Interviewer: The target is a YfiR family protein from Acinetobacter.

Target sequence: MLCLCAIPIAAQAAEEHADALVNGMISYVRWNPSVQQLNFCMVDGQAKYLSNDIFNPPSSLIRPNNVNVSHYSASALLNNANALNRCHILYFVNSADQTQQRIINASNKQALSISEQNQQCATGSAFCLYRSNQQYRFKINMDSLKQSHIQIDSKVLLLSKKYQGAE

Starting binder: MEIYQTIEGDQLRLVWEDDELRFFRNGELFIPANLNAKNVSDEEMRKFIEDFGRAAHEFVKEEEAQ

The two are predicted to dock like this:
């Protein structure tokens, strides 16, 4: 008998990427009907939680289903308000929570903000991804969400059900 | 904070405690959601949670109808 028989949780599969979770979050935002392309702005690094193909092809859940990915440093966005305000999604990879907040404060606040490294989720992005038990989960910064001008369906919380563990 | 709702015969209990929102339908826990509510009033949180309860119930009913 393998020692793993004393740990029958081998049925839990590791999630490679948070693609479905992020696409779900995007799908619950009511984007302005005139928007024909979503600008996904990846900030301070290459996403570690997302596949390179997350929007190739575009998810059927997202409308508009044309998503453009651009990469910025935090300083580039802080120094270019036009670029910052074209972002529909701000995806923070390595930015510190205070840097995330500075960028959000400088913006028109119409972007969905998501981070990979913001464990406290008290400052900065509205959504804070983390990995727990080989699955991707998220915490919501309600203060950030309250200050945001995005219109997001509260059903976004149901994404937590999809990632429920064996608890 | 606890909020109770009855929707279409279902007894919903939503518990906001320790940065965690738990949704129960007829006593059965679905899933916790982690929320940070710094600088959010109890009234604002109550309204958000009530909206979520209605949305969650709608989702569950749609899932059961499939």
């Amino acid at each position: 008998m393998l020692c793993l028989c004393a740990i029958p949780i081998a049925a839990q599969a590791a999630e490679e990427h948070a693609d479905a979770l992020v696409n779900g979050m995007i799908s619950y935002v009511r984007w302005n009907p005139s928007v024909q392309q979503l600008n996904f702005c990846m900030v301070d690094g290459q996403a570690k939680y997302l596949s390179n193909d997350i929007f190739n092809p575009p998810s059927s859940l997202i409308r508009p289903n044309n998503v453009n990915v651009s990469h910025y440093s935090a300083s580039a966005l802080l120094n270019n308000a036009n670029a910052l305000n074209r972002c529909h999604i701000l995806y923070f990879v390595n930015s510190a929570d205070q840097t995330q907040q500075r960028i959000i404060n400088a913006s028109n606040k119409q972007a969905l903000s998501i981070s990979e490294q913001n464990q406290q989720c008290a400052t900065g992005s509205a959504f804070c991804l983390y990995r727990s038990n080989q699955q991707y989960r998220f915490k919501i910064n309600m203060d950030s969400l309250k200050q945001s001008h995005i219109q997001i369906d509260s059903k976004v919380l149901l994404l937590s059900k999809k990632y429920q563990g064996a608890e | 904070m606890e909020i109770y709702q009855t929707i279409e015969g279902d007894q919903l209990r939503l518990v906001w405690e320790d940065d965690e929102l738990r949704f129960f339908r007829n006593g059965e826990l679905f899933i916790p959601a982690n929320l940070n509510a710094k600088n959010v009033s109890d009234e604002e949180m109550r309204k958000f949670i009530e909206d979520f309860g209605r949305a969650a119930h709608e989702f569950v009913k749609e899932e059961e109808a499939q």

Every structure and outcome here is a computed prediction, not a measurement.

The first trial is I31V/F48L/A56N. Binder Phe48 rests against target Met142 and Leu157, Ile31 grazes target Ser160, Lys161 and Gln164, and Ala56 grazes target Leu158. Predicted verdict?

Designer: Strongly detrimental. The model cannot place the binder reliably, so no contacts explain the loss and no single edit can be blamed.

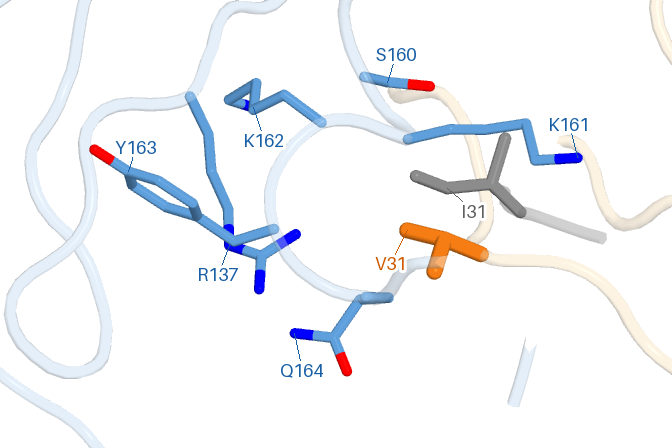
I31V near target Ser160, Lys161 and Gln164, with the old side chain gray, the new orange and target residues blue. These views use one predicted model apiece and draw its polar contacts as dashes; the description keeps to bonds found in a majority of the models.

Interviewer: Binder Asn36, on strand 4, touches target Cys121 and Ala122 and pairs its backbone with target Ile140 and Met142. Could N36I weaken the interaction?

Designer: Unlikely; it is predicted to strengthen it greatly, and becomes the incumbent. Ile36 keeps those contacts, while binder Ala37 gains target Met142 and binder Lys38 gains target Ala122 and Asp143. A branched, nonpolar side chain probably suits both the strand and its small, nonpolar partners.

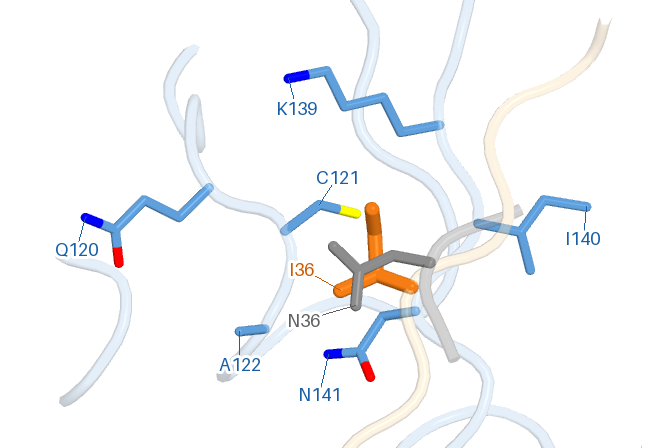
N36I beside target Cys121, Ala122 and Ile140.

Interviewer: In L12V/P32T/N34E, binder Leu12 has no lasting target contact, Pro32 brushes target Arg137 and Ser160, and Asn34 touches target Lys139 and pairs with Ile140. Is affinity expected to increase?

Designer: Yes, an increase is expected, and all three edits carry forward. Glu34 adds a hydrogen bond to target Tyr130 and a salt bridge to Arg137. Val12 and Thr32 contribute little contact, though replacing proline may help the strand. The credit cannot be divided.

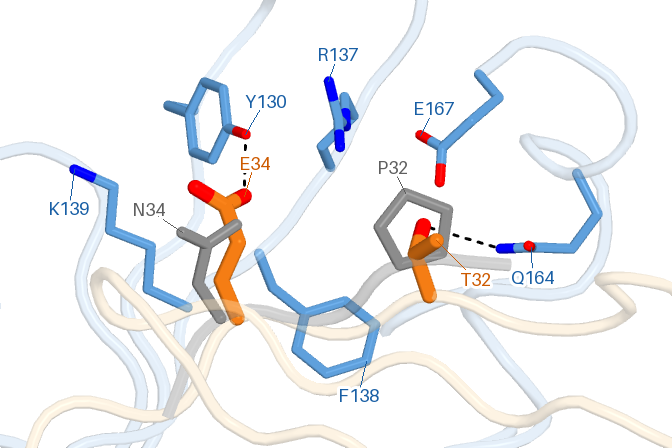
N34E and P32T, with target Tyr130, Arg137 and Lys139.

Interviewer: Next is T32E/L35I/K38L. Binder Thr32 skims target Ser160, Leu35 nestles against target Ile140, Met142 and Leu157, and Lys38 has a backbone hydrogen bond to target Asp143. Is this a predicted improvement?

Designer: No, roughly equal, so the incumbent stays. Glu32 gains target Lys161 and Tyr163, Ile35 loses target Ile140, and Leu38 keeps the backbone bond. Gains and losses may cancel.

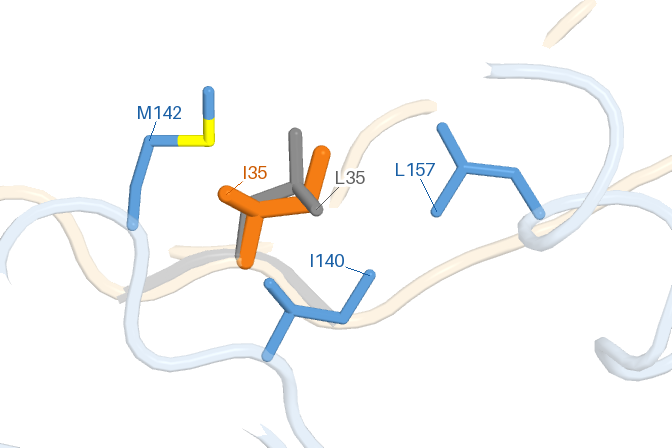
L35I among target Ile140, Met142 and Leu157.

Interviewer: Binder Phe48, on the helix, now touches target Met142, Ser154 and Leu157. How should F48L alone rank?

Designer: Below the incumbent, by prediction. Leu48 reaches only target Met142, and binder Leu35, Met45 and Phe52 lose contacts too. The smaller side chain probably loosens this cluster when nothing compensates.

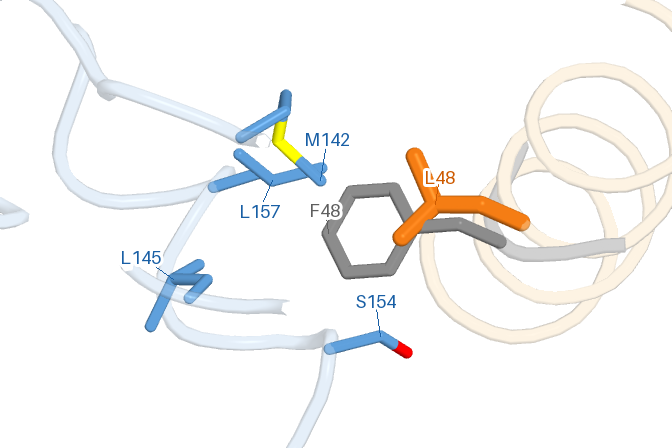
F48L facing target Met142, Ser154 and Leu157.

Interviewer: Binder Phe24, on strand 3, has no persistent target contact. Summarise the predicted consequence of F24Y.

Designer: Essentially unaltered binding, so it is not kept. Tyr24 also stays off the target, presumably leaving its hydroxyl nothing to contribute.

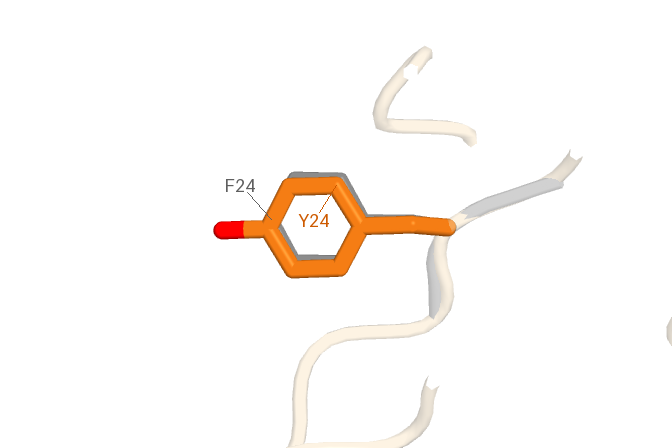
F24Y, with no target residue close enough to draw.

Interviewer: Binder Thr32 only skims target Ser160. Predicted verdict on T32H?

Designer: Neutral, and not kept. His32 pairs its backbone with target Lys161 and touches Tyr163, while binder Ala33 loses target Leu157. As with Glu32, engaging the target's tail seems to bring no net gain.

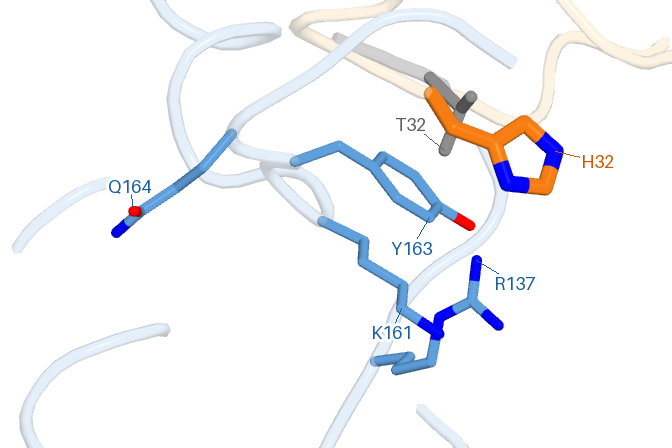
T32H near target Lys161 and Tyr163.

Interviewer: In R22K/L35K/A56S, binder Arg22 forms a salt bridge with target Glu167, Leu35 meets target Ile140, Met142 and Leu157, and Ala56 grazes target Leu158. Could this weaken the interaction?

Designer: Yes, a severe weakening is predicted, with no dependable binding position. Burying Lys35's charge in that nonpolar patch is a plausible cause, though it is not isolated.

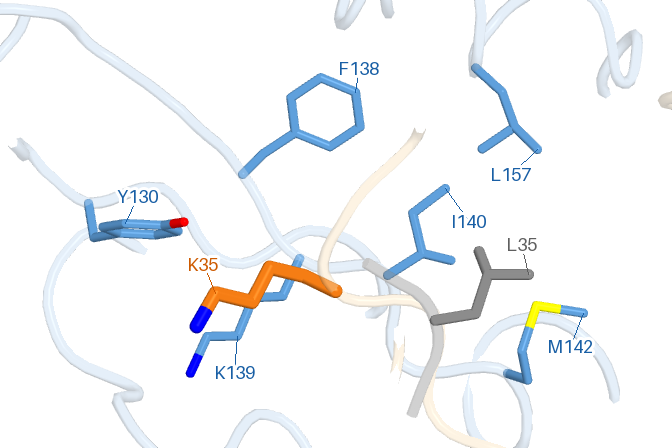
L35K laid onto the earlier design's pose, with target Ile140, Met142 and Leu157.

Interviewer: R22L/A33R/F48Y replaces binder Arg22, bridged to target Glu167; Ala33, against target Leu157; and Phe48, against target Met142, Ser154 and Leu157. Is affinity expected to increase?

Designer: No; a large decrease is expected. Leu22 loses the bridge and Tyr48 loses target Ser154. Arg33 hydrogen-bonds to the target backbone at Phe138, Leu157 and Leu159, yet binder Leu35, Phe52 and Ala55 all lose contacts. The bulkier residues may wedge the surfaces apart.

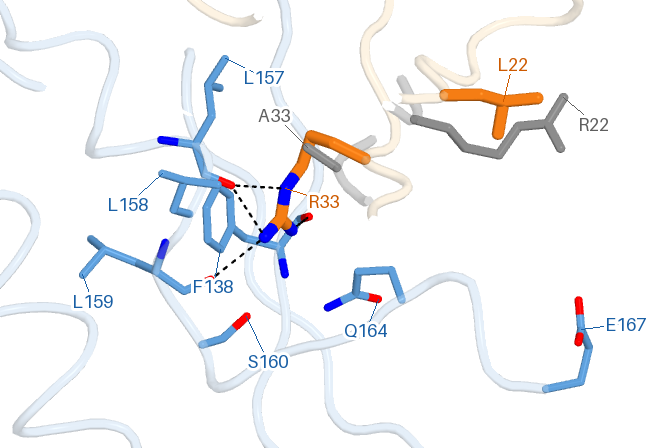
A33R and R22L, with target Phe138, Leu157 and Glu167.

Interviewer: Binder Glu34 engages target Tyr130, Arg137 and Lys139 and pairs with Ile140. Is E34L a predicted improvement?

Designer: No, roughly equal, so Glu34 stays. Leu34 gives up the salt bridge and side-chain hydrogen bond, but still lies against target Tyr130 and Lys139 and keeps the pairing. That suggests the charge is dispensable.

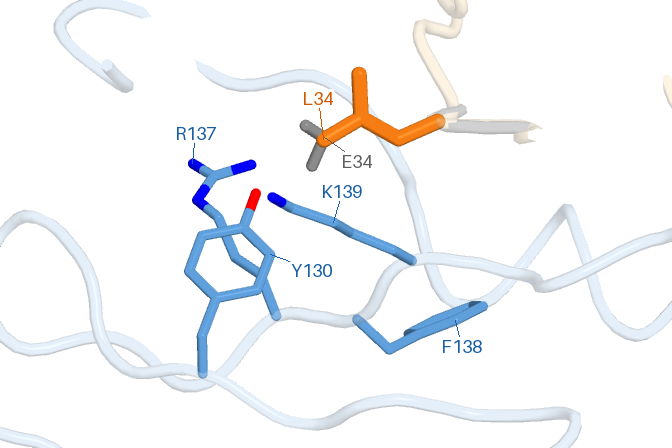
E34L beside target Tyr130, Arg137 and Lys139.

Interviewer: E34M/N39Y/A55E changes that same glutamate, plus binder Asn39, backbone-bonded to target Asp143 and Lys146, and binder Ala55, against target Lys155. How should it rank?

Designer: Level with the incumbent in the predictions, and not kept. Met34 retains target Lys139 and the pairing, and Tyr39 leans on target Asp143. Glu55 bridges to target Lys155 but approaches target Asp153, whose like charge may offset the gain.

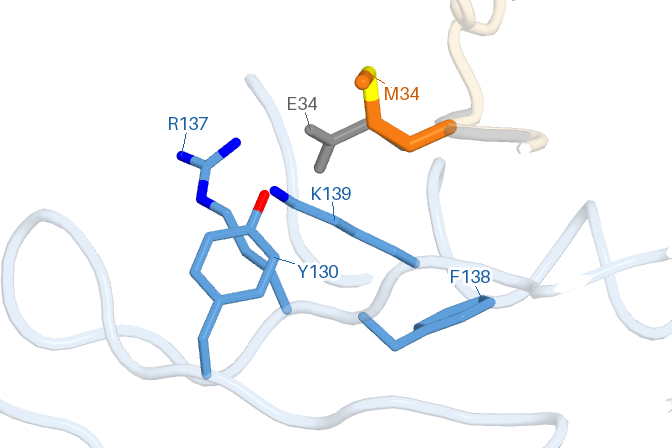
E34M with target Tyr130, Arg137 and Lys139.

Interviewer: In L29R/N39F/F48Y, binder Leu29 touches target Glu167, Asn39 bonds to target Asp143 and Lys146, and Phe48 meets target Met142, Ser154 and Leu157. Summarise the predicted consequence.

Designer: Reduced binding, so it is dropped. Arg29 bridges to target Glu167, Phe39 leans on target Asp143, and Tyr48 keeps its predecessor's partners. The contacts don't explain the decline, although both variants carrying Tyr48 lose, so its hydroxyl may fit poorly.

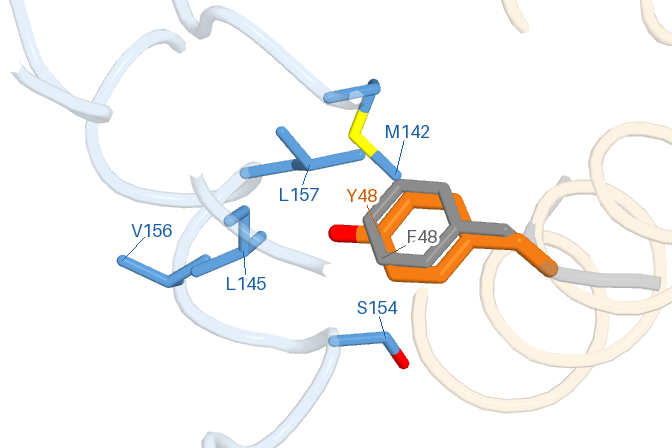
F48Y facing target Met142, Ser154 and Leu157.

Interviewer: Next is L35D/A37I/F59M. Binder Leu35 sits against target Ile140, Met142 and Leu157, Ala37 against target Met142, and Phe59 against target Leu158 and Lys161. Predicted verdict?

Designer: Strongly detrimental, and no trustworthy complex emerges. Both charged replacements at binder position 35 accompany this result, suggesting it needs a nonpolar side chain, though the other edits could contribute.

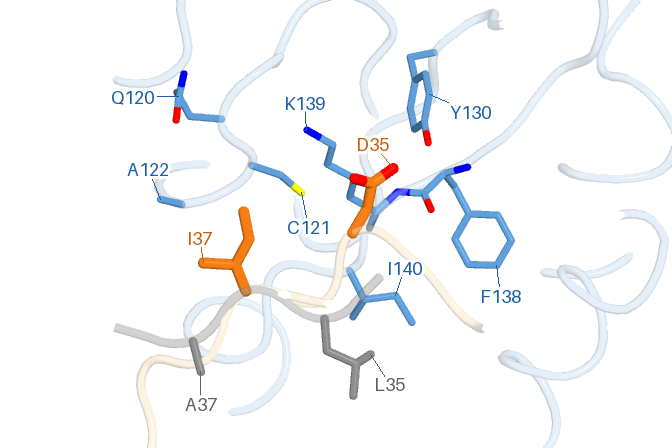
L35D and A37I laid onto the earlier design's pose, with target Ala122, Lys139 and Ile140.

Interviewer: In R22K/A37I/E44Q, binder Arg22 bridges to target Glu167, Ala37 touches target Met142, and Glu44 bridges to target Lys146. Could this weaken the interaction?

Designer: Yes, it likely weakens it greatly. Both bridges go, Ile37 presses on target Ile140 and Met142, and the binder shifts, with its Glu34 leaving target Tyr130 and Lys139. Isoleucine may be too bulky at 37, as both variants carrying it fare badly.

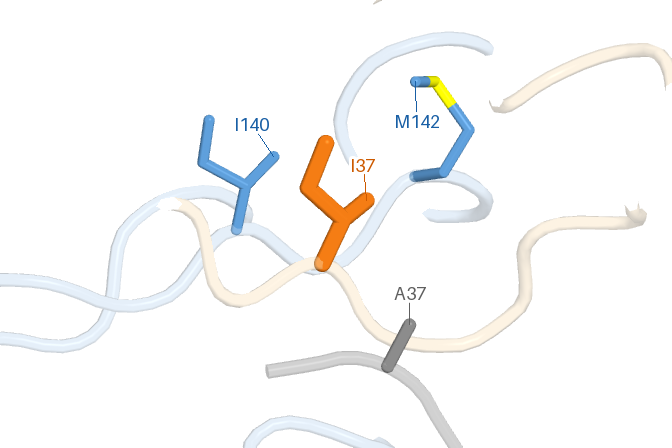
A37I with target Ile140 and Met142, the old binder laid onto the new pose.

Interviewer: In L21Y/E44W/F48K, binder Leu21 brushes target Leu157, Glu44 bridges to target Lys146, and Phe48 meets target Met142, Ser154 and Leu157. Is affinity expected to increase?

Designer: Yes, an increase is expected, making this the incumbent. Tyr21 settles against target Leu157, and Trp44 covers target Met142 and Lys146. Lys48 touches only target Met142, as Leu48 did, but here the new aromatic residues may make up for the missing ring. Whether lysine itself helps is unknown.

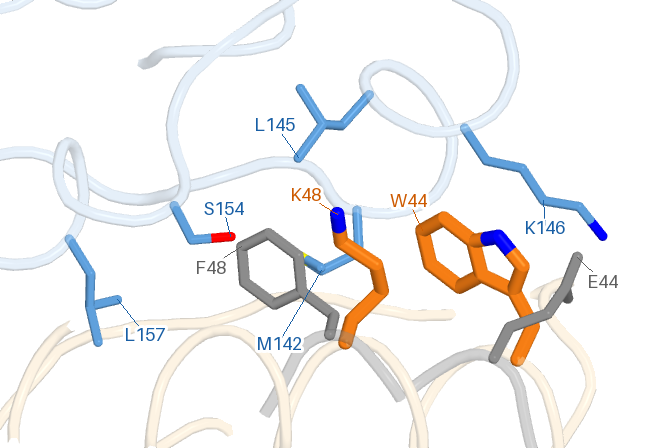
F48K and E44W, with target Met142, Lys146 and Leu157.

Interviewer: In E28G/E58D/F59Y, binder Glu28 grazes target Gln164, Glu58 bridges to target Lys155, and Phe59 lies against target Leu158. Is this a predicted improvement?

Designer: No, roughly equal, so it is set aside. The shorter Asp58 loses its bridge, Tyr59 adds target Lys162, and the residues flanking Gly28 pair with the target's tail. These changes may balance out.

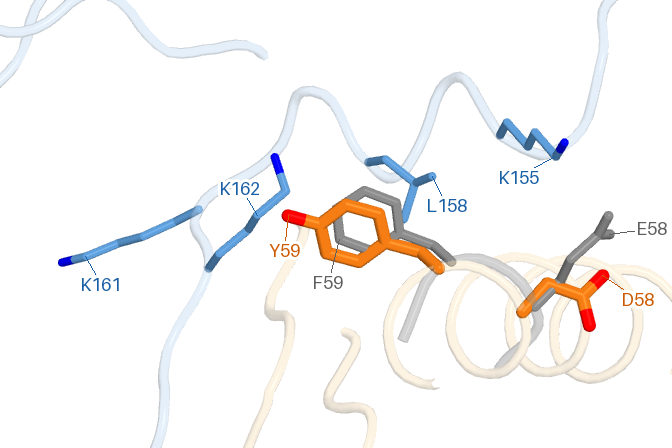
F59Y and E58D, with target Lys155, Leu158 and Lys162.

Interviewer: In E28K/T32P/W44E, binder Glu28 grazes target Gln164, Thr32 touches target Lys162, and Trp44 covers target Met142 and Lys146. How should it rank?

Designer: Far below the incumbent, as modelled. Lys28 makes no lasting contact and Pro32 only skims target Ser160. Glu44 regains its bridge to target Lys146 but leaves Met142. With Phe48 already gone, losing tryptophan may strip too much nonpolar cover, and proline may also strain the strand.

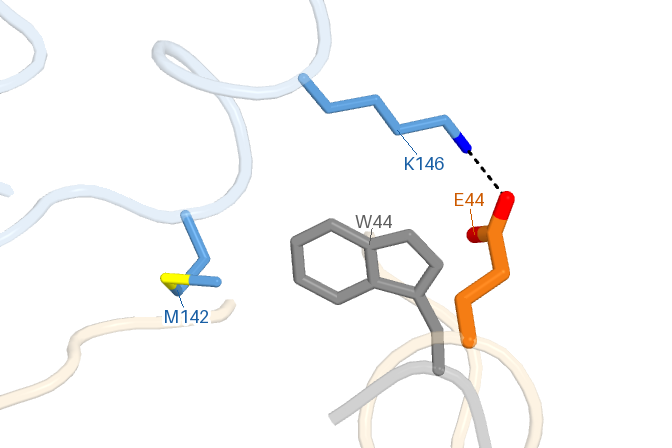
W44E beside target Met142 and Lys146.

Interviewer: Which design is best overall?

Designer: The one carrying L12V/L21Y/P32T/N34E/N36I/E44W/F48K. It is predicted to bind far better than the start, with a confidently modelled interface.

Final sequence: MEIYQTIEGDQVRLVWEDDEYRFFRNGELFITAELIAKNVSDEWMRKKIEDFGRAAHEFVKEEEAQ

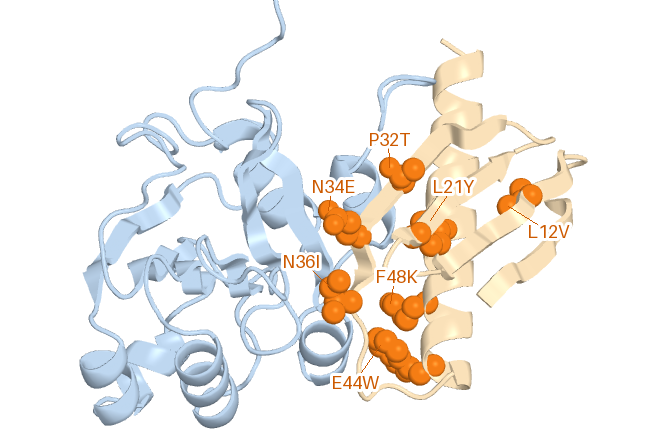
The whole final complex, target pale blue and binder pale orange, with side chains that differ from the start as orange spheres.

Interviewer: What does this target want from a binder?

Designer: The predictions favor a strand whose positions 34 and 36 pair with the backbone of target Ile140 and Met142. Isoleucine at 36, against target Cys121 and Ala122, is the clearest single gain. Glutamate and leucine serve equally at 34, while 35 appears to need a nonpolar residue, and 33 and 37 small ones.

They also favor broad hydrophobic cover over target Met142, Leu157 and Leu158, supplied by binder Tyr21, Trp44, Met45, Phe52 and Phe59. Phe48 beats leucine in a direct comparison, and is replaced successfully only alongside new aromatic residues.

The predictions caution against charge at binder position 35, bulk at 33 or 37, tyrosine at 48, and proline at 32 together with glutamate at 44, though all these warnings come from combined edits. Extra salt bridges and contacts with the target's tail bring no consistent predicted gain.